Researcher: The surface we want to cover is awkward: charged side chains sit right beside greasy ones, and a nearby loop exposes its polar backbone. A binder has to satisfy all three at once. The target is a DUF2203 domain-containing protein from an Acidobacteriota bacterium, and the starting point is an 84-residue minibinder.
Target sequence: MAICEESQLDPESTKVRTFTLTEAQGLLGKVRALTEEAVKRTDKLSVDMQGLSQTDPAHVSAAKEFDEVIMAWTDKLRAMGLEVKGLWLVDFDNGEGYYCWKYPESTILHYHSYDEGFAGRIKIT
Starting binder sequence: SKELERVLRKIREAIERKENAELYLPVGKRDYQLDLRRINYDGKEYISIAASRDDGKLFFLNMRADDPNKDEKIEEFLREYVFQ
Where does the difficulty lie, residue by residue?

Modeller: On the target's helices, D43, K44 and D67 carry charge, while V47, M49, A63 and F66 are greasy. K102 adds a positive charge on a strand, and the loop through L87 and W88 offers both backbone and side chains. The starting binder meets this surface mostly with its four strands. Structures and binding effects here are all computed estimates, and no experiment has tested them.

Researcher: Begin on the binder's strand 1, with Y24F. What does losing the hydroxyl do?

Modeller: The prediction puts this mutant level with the starting design, so Y24 stays. Y24 only grazes the target's K85, G86 and L89, whereas F24 packs against L89 and F118. Contacts made by D35, S48 and L58 elsewhere in the binder drop out, which may offset that gain.

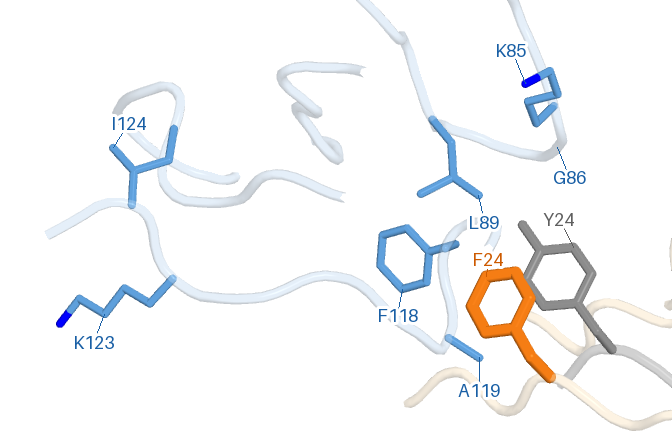
Y24F in close-up, with the old side chain in gray, the new one in orange and target residues including G86, L89 and F118 in blue. Throughout, dashed lines are the polar contacts of just the one model drawn; the text follows the consensus of the predictions, so the two can differ.

Researcher: Next is strand 3, and S52L. That trades a small polar side chain for a larger greasy one.

Modeller: It comes out ahead in the prediction, and S52L is carried forward into the running best. The contacts don't explain why: S52 has only a glancing touch on the target's L87, and L52 has no lasting contact at all. The benefit may lie within the binder itself, but that is a guess.

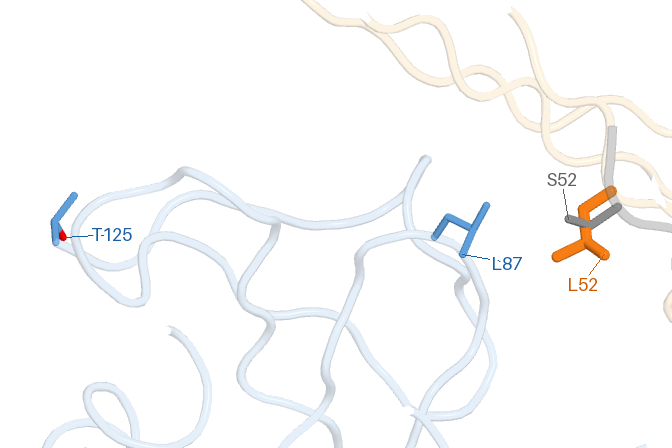
S52L in close-up, with the target's L87 and T125.

Researcher: On the same strand, I47L exchanges one greasy side chain for another of the same size.

Modeller: No real difference is predicted, and I47 is kept. Neither I47 nor L47 holds a steady contact with the target, so the interface gives little reason to expect a change.

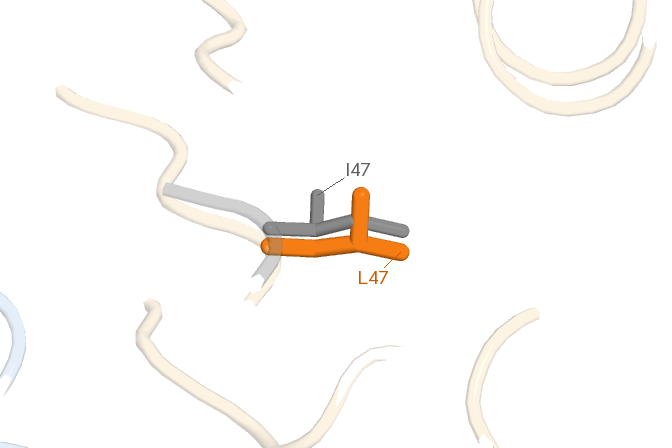
I47L in close-up, where no target residue is near enough to be drawn.

Researcher: Now strand 2, with R37Y. An aromatic ring replaces a positive charge.

Modeller: This mutant falls far behind the running best in the prediction, so R37 remains. R37 forms a salt bridge with the target's D43. Tyrosine has no positive charge to offer that aspartate, which probably matters here. The model finds no placement for the mutant that can be trusted, so there are no new contacts to read.

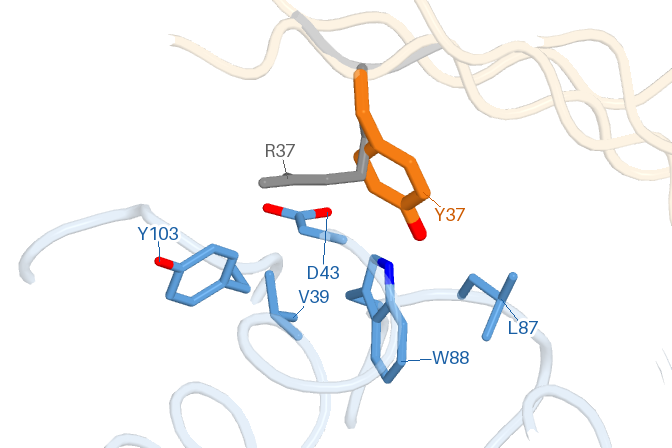
R37Y laid onto the earlier design's pose, near the target's D43, W88 and Y103.

Researcher: And N62Y, on strand 4? The side chain becomes much bulkier.

Modeller: Binding is predicted to be severely impaired, and the swap is dropped. N62 packs against the target's S46, M49 and Q50. A tyrosine may simply be too large for a spot that asparagine fills, though the mutant's own pose is too uncertain to show it.

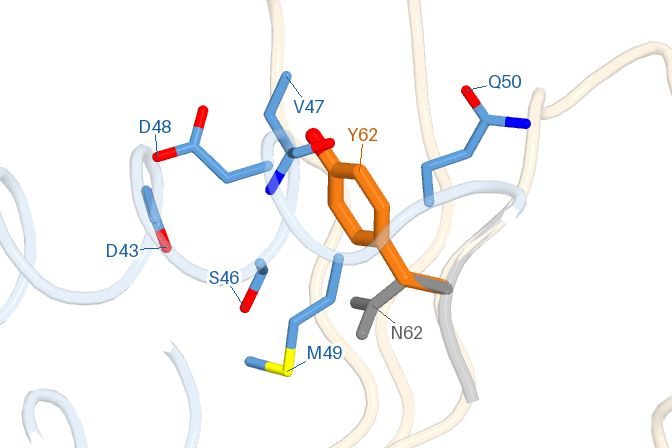
N62Y laid onto the earlier design's pose, near the target's S46, M49 and Q50.

Researcher: Back to strand 2 for Q33L, which keeps roughly the same size but loses the polar group.

Modeller: Q33L comes out behind, plainly though not drastically, and Q33 stays. The glutamine side chain hydrogen-bonds to the backbone of the target's L87 and packs on G86 and L87. Leucine cannot make that hydrogen bond, and it merely brushes the same two residues. L58 also loses its packing on F66.

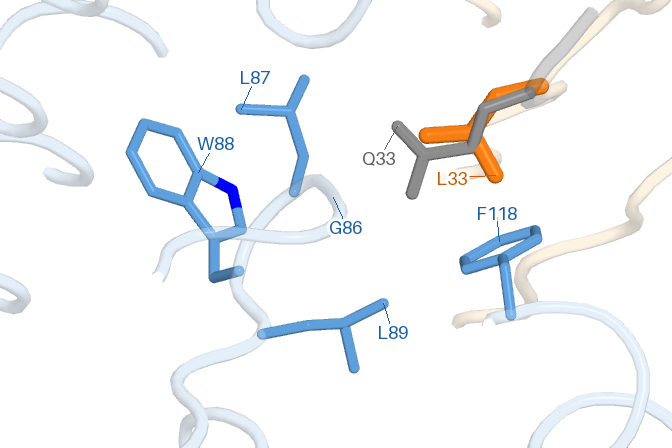
Q33L in close-up, with target residues including G86, L87 and W88.

Researcher: I39K sits on that strand too. It puts a positive charge where there was a greasy side chain.

Modeller: The prediction drops sharply, and I39 is retained. I39 packs on the target's D43, so a lysine might look attractive on charge alone. Evidently that isn't enough in the model. Perhaps the greasy character of isoleucine is what this position needs, but no reliable pose is left to test the idea.

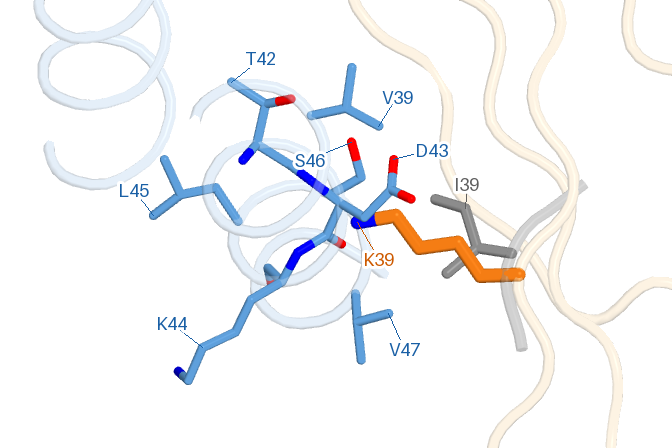
I39K laid onto the earlier design's pose, near the target's D43, K44 and V47.

Researcher: The next mutant makes four swaps together: Y41F, Y46F, L58A and F60V, spread over strands 2, 3 and 4.

Modeller: Together they are predicted to impair binding badly, and none is kept. In the running best, Y41 packs on the target's K44 and V47, Y46 on V47 and Q50, and L58 on F66 and D67. F60 packs on M49, H59, A63 and F66, and its backbone hydrogen-bonds to Q54. The set removes two hydroxyls and trims two greasy side chains. Lost bulk is a plausible reason, but this mutant can't say which swap does the harm.

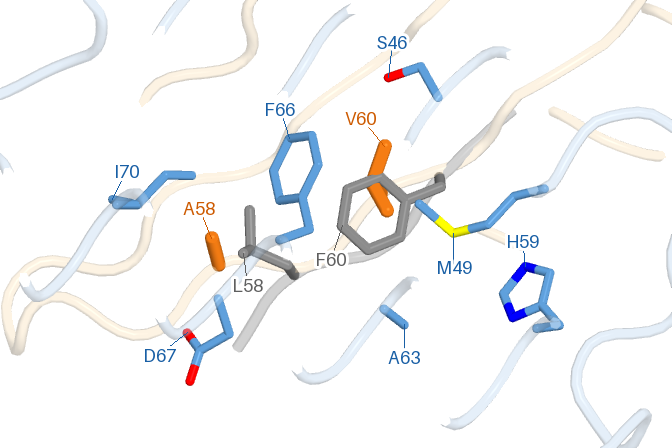
F60V and L58A in close-up, with target residues including M49, A63, F66 and D67.

Researcher: Then take position 60 alone, with F60D.

Modeller: That single swap lands far behind the running best, so F60 stays. The phenylalanine ring lies among M49, H59, A63 and F66 of the target, a largely greasy group. A small, charged aspartate probably suits it poorly. Once again, the model can't place the mutant with any certainty.

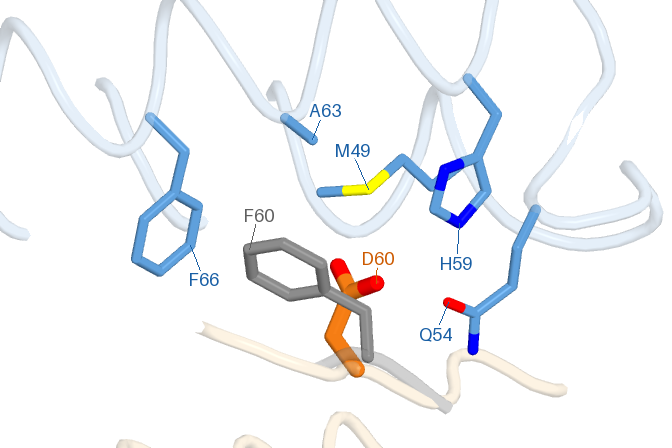
F60D laid onto the earlier design's pose, near the target's M49, H59, A63 and F66.

Researcher: R37 comes up again, this time as R37D, a full reversal of charge.

Modeller: It is predicted to impair binding severely, and arginine keeps its place. The salt bridge to the target's D43 cannot survive this swap, since two negative charges would now face each other. Both replacements at this position, Y and D, lack the positive charge.

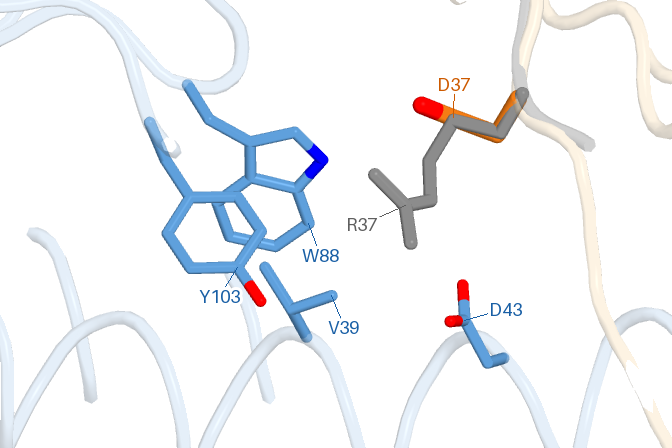
R37D laid onto the earlier design's pose, near the target's D43, W88 and Y103.

Researcher: Q33Y asks whether a larger side chain that still has a polar group can serve at 33.

Modeller: This one also ends up behind in the prediction, by a clear margin, and Q33 holds. Tyrosine still packs on the target's G86 and L87, but the hydrogen bond to the backbone of L87 is gone. Packing alone doesn't seem to make up for it.

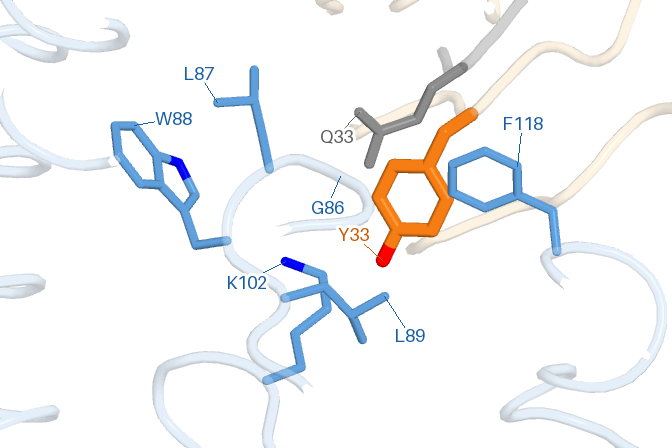
Q33Y in close-up, with target residues including G86, L87 and W88.

Researcher: On strand 1, E22K flips a negative charge to a positive one.

Modeller: A large loss is predicted, and E22 is kept. Glutamate forms a salt bridge with the target's K102 and packs on K102 and F118. A lysine there would set like charge against like, the likeliest reason that no dependable pose emerges.

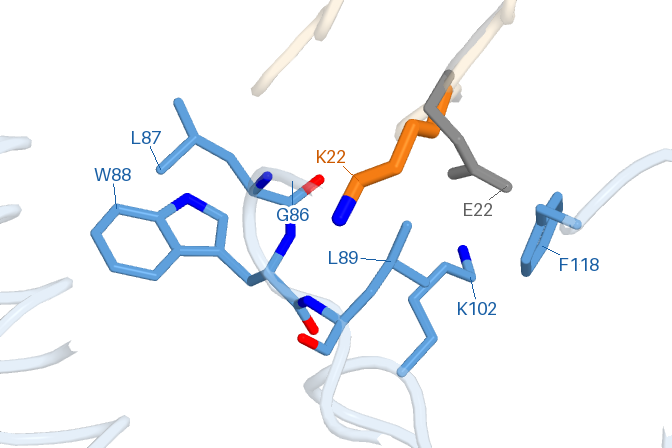
E22K laid onto the earlier design's pose, near the target's K102, F118 and L89.

Researcher: M63N is on strand 4, and swaps a greasy side chain for a polar one.

Modeller: The mutant comes out far behind, and M63 stays. Its direct contact hardly changes, as both residues just skim the target's Q50. The neighbors do shift: N62 gains a hydrogen bond to the backbone of S46 but stops packing on M49, and S48 loses its hydrogen bond to S46. These modest changes don't fully account for so large a drop. The loss of greasy character at 63 may contribute.

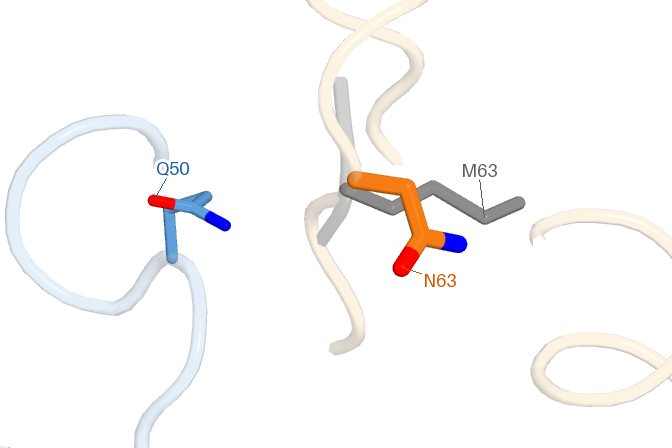
M63N in close-up, with the target's Q50.

Researcher: And Q33N? It keeps the amide on a shorter side chain.

Modeller: Q33N is predicted to bind less well than the running best, so glutamine remains. Asparagine does keep the hydrogen bond to the backbone of the target's L87, and it still packs on G86. What it loses is the packing on L87, probably because it is shorter. E22 gains packing on L89, without rescuing the result. Across L, Y and N, each replacement gives up part of what glutamine does.

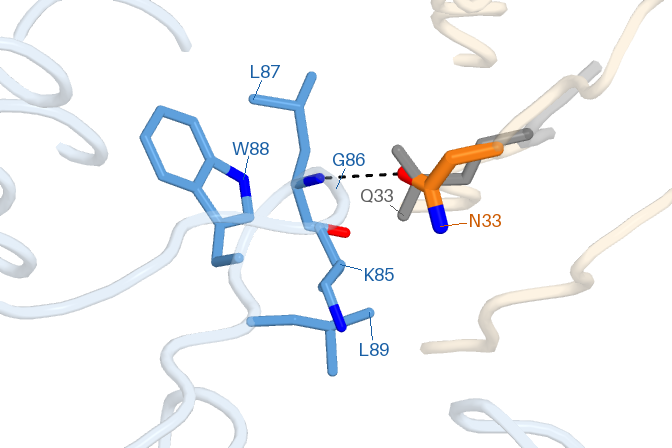
Q33N in close-up, with target residues including G86, L87 and L89.

Researcher: Y24F returns, now on a background that carries S52L.

Modeller: This time it comes out ahead in the prediction, and Y24F joins the running best. Y24 packs on the target's F118 in this background, and F24 packs on both F118 and L89. A ring without the hydroxyl may suit those greasy neighbors better. Since the same swap makes no difference on the starting design, its benefit could depend on the background, or be small enough to miss.

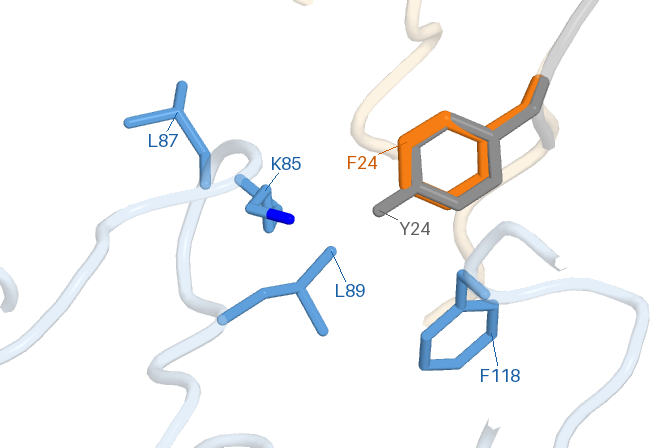
Y24F in close-up on the later background, with the target's K85, L87, L89 and F118.

Researcher: The next mutant combines E5R on helix 1, E22D on strand 1, D35H on strand 2 and A50V on strand 3.

Modeller: The combination is predicted to improve binding, and all four swaps are carried forward. D22 keeps the salt bridge with the target's K102, though it gives up glutamate's packing on K102 and F118. D35 only packs on L87; H35 does that too, and adds hydrogen bonds to the backbone of L87 and to W88. V50 packs on F66, which A50 doesn't reach, while L58 lets go of F66. Position 5 has no steady contact before or after. The new contacts at 35 and 50 may help, but the swaps arrive together, so none can claim the gain.

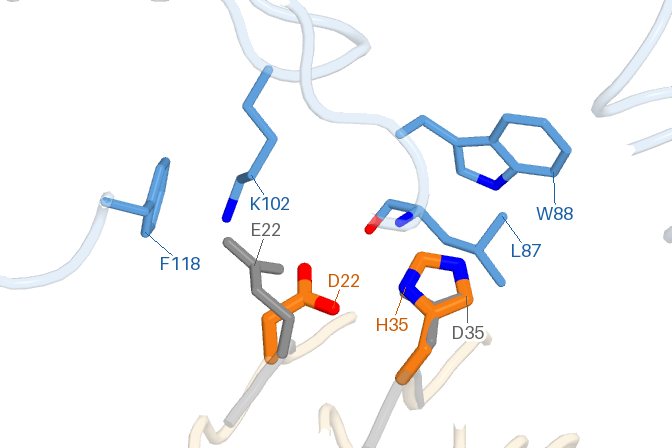
D35H and E22D in close-up, with the target's L87, W88, K102 and F118.

Researcher: Another set of four follows: D22Y, Y41W, Y46H and F60K.

Modeller: The prediction falls far below the running best, and all four are discarded. D22Y removes the negative charge that pairs with the target's K102, and F60K puts a charge among M49, H59, A63 and F66. Y41W and Y46H alter the rings that pack around V47. Any of these could hurt, and the mutant doesn't separate them. Nor does it yield a pose worth interpreting.

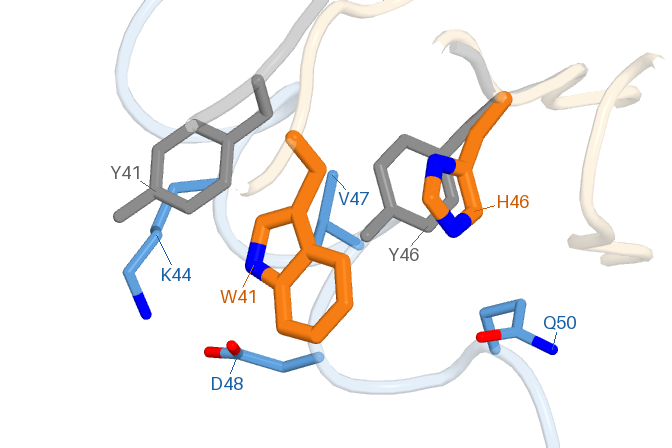
Y41W and Y46H laid onto the earlier design's pose, near the target's K44, V47 and Q50.

Researcher: Position 63 again, with M63I, so one greasy side chain for another.

Modeller: The two are evenly matched in the prediction, and M63 is kept. I63 touches the target's Q50 as lightly as M63 does. Set beside the large drop for M63N, this suggests that 63 tolerates a change of shape better than a change to a polar side chain.

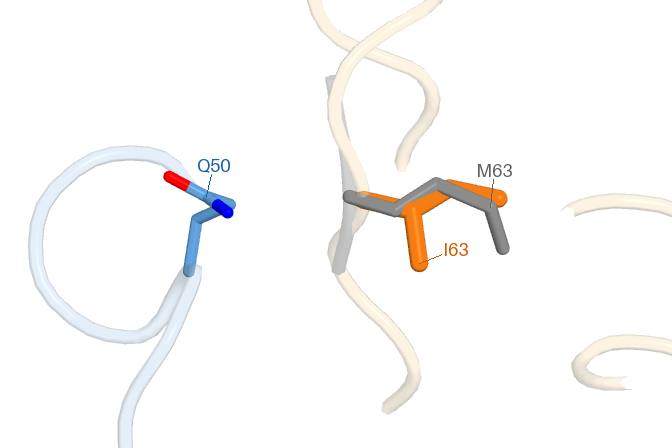
M63I in close-up, with the target's Q50.

Researcher: R64E, also on strand 4, reverses a charge.

Modeller: It comes out behind the running best, and R64 stays. R64 packs on the target's Q50, while the shorter glutamate scarcely reaches it. Around the loop, Q33 loses its packing on G86 and L87 and gains a hydrogen bond to the backbone of K85, and H35 loses its hydrogen bond to W88. The weaker hold on Q50 may be part of the reason, but the contacts don't show how the more distant shifts arise.

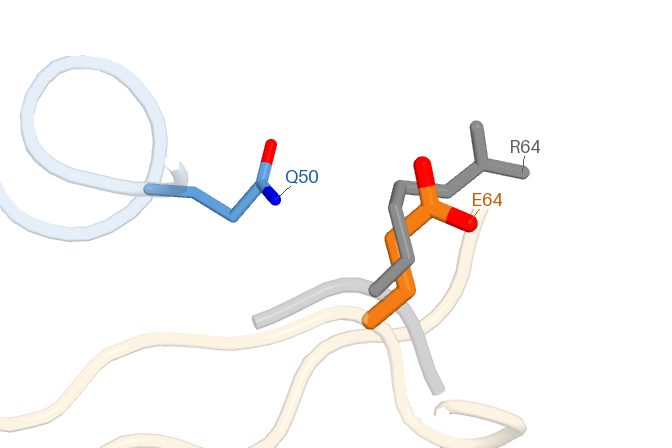
R64E in close-up, with the target's Q50.

Researcher: So which design stands at the end, and how does it compare with the start?

Modeller: The best is the one carrying E5R, E22D, Y24F, D35H, A50V and S52L. It comes out far ahead of the starting design in the prediction, with a confidently modelled interface.
Final binder sequence: SKELRRVLRKIREAIERKENADLFLPVGKRDYQLHLRRINYDGKEYISIVALRDDGKLFFLNMRADDPNKDEKIEEFLREYVFQ

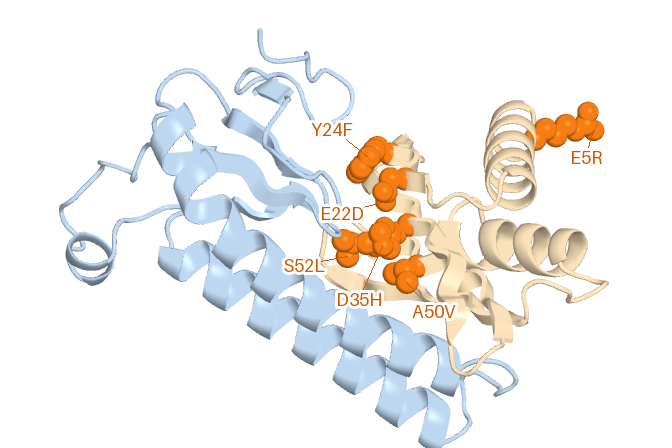
The whole final complex, with the target in pale blue, the binder in pale orange and the side chains that differ from the start as orange spheres.

Researcher: What does this target want from a binder?

Modeller: The predictions favor matching charge first. Position 37 wants a positive side chain facing the target's D43, and position 22 a negative one facing K102; reversing either is costly. At 33, they favor glutamine, which is long enough to pack on L87 and polar enough to hydrogen-bond to its backbone. Leucine, tyrosine and asparagine all fall short.

Researcher: And the greasy part of the surface?

Modeller: Position 60 favors phenylalanine among M49, H59, A63 and F66, and an aspartate there is to be avoided. Position 39 favors isoleucine over lysine, even beside D43. Position 24 does at least as well with phenylalanine as with tyrosine. Position 63 accepts methionine or isoleucine but not asparagine. At 62, the compact asparagine is favored over tyrosine, and at 64 arginine over glutamate.

Researcher: Where should a reader stay cautious?

Modeller: Y41, Y46 and L58 make contacts worth keeping, but they change only within groups, so their separate weight is unknown. Histidine at 35 and valine at 50 look promising for the same contact-based reasons, with the same limit. Leucine at 52 is favored without any contact to explain it. In short, the predictions favor keeping the charge pairs, the glutamine at the loop and the greasy center, and avoiding reversed charges at the edges or a charge in the middle.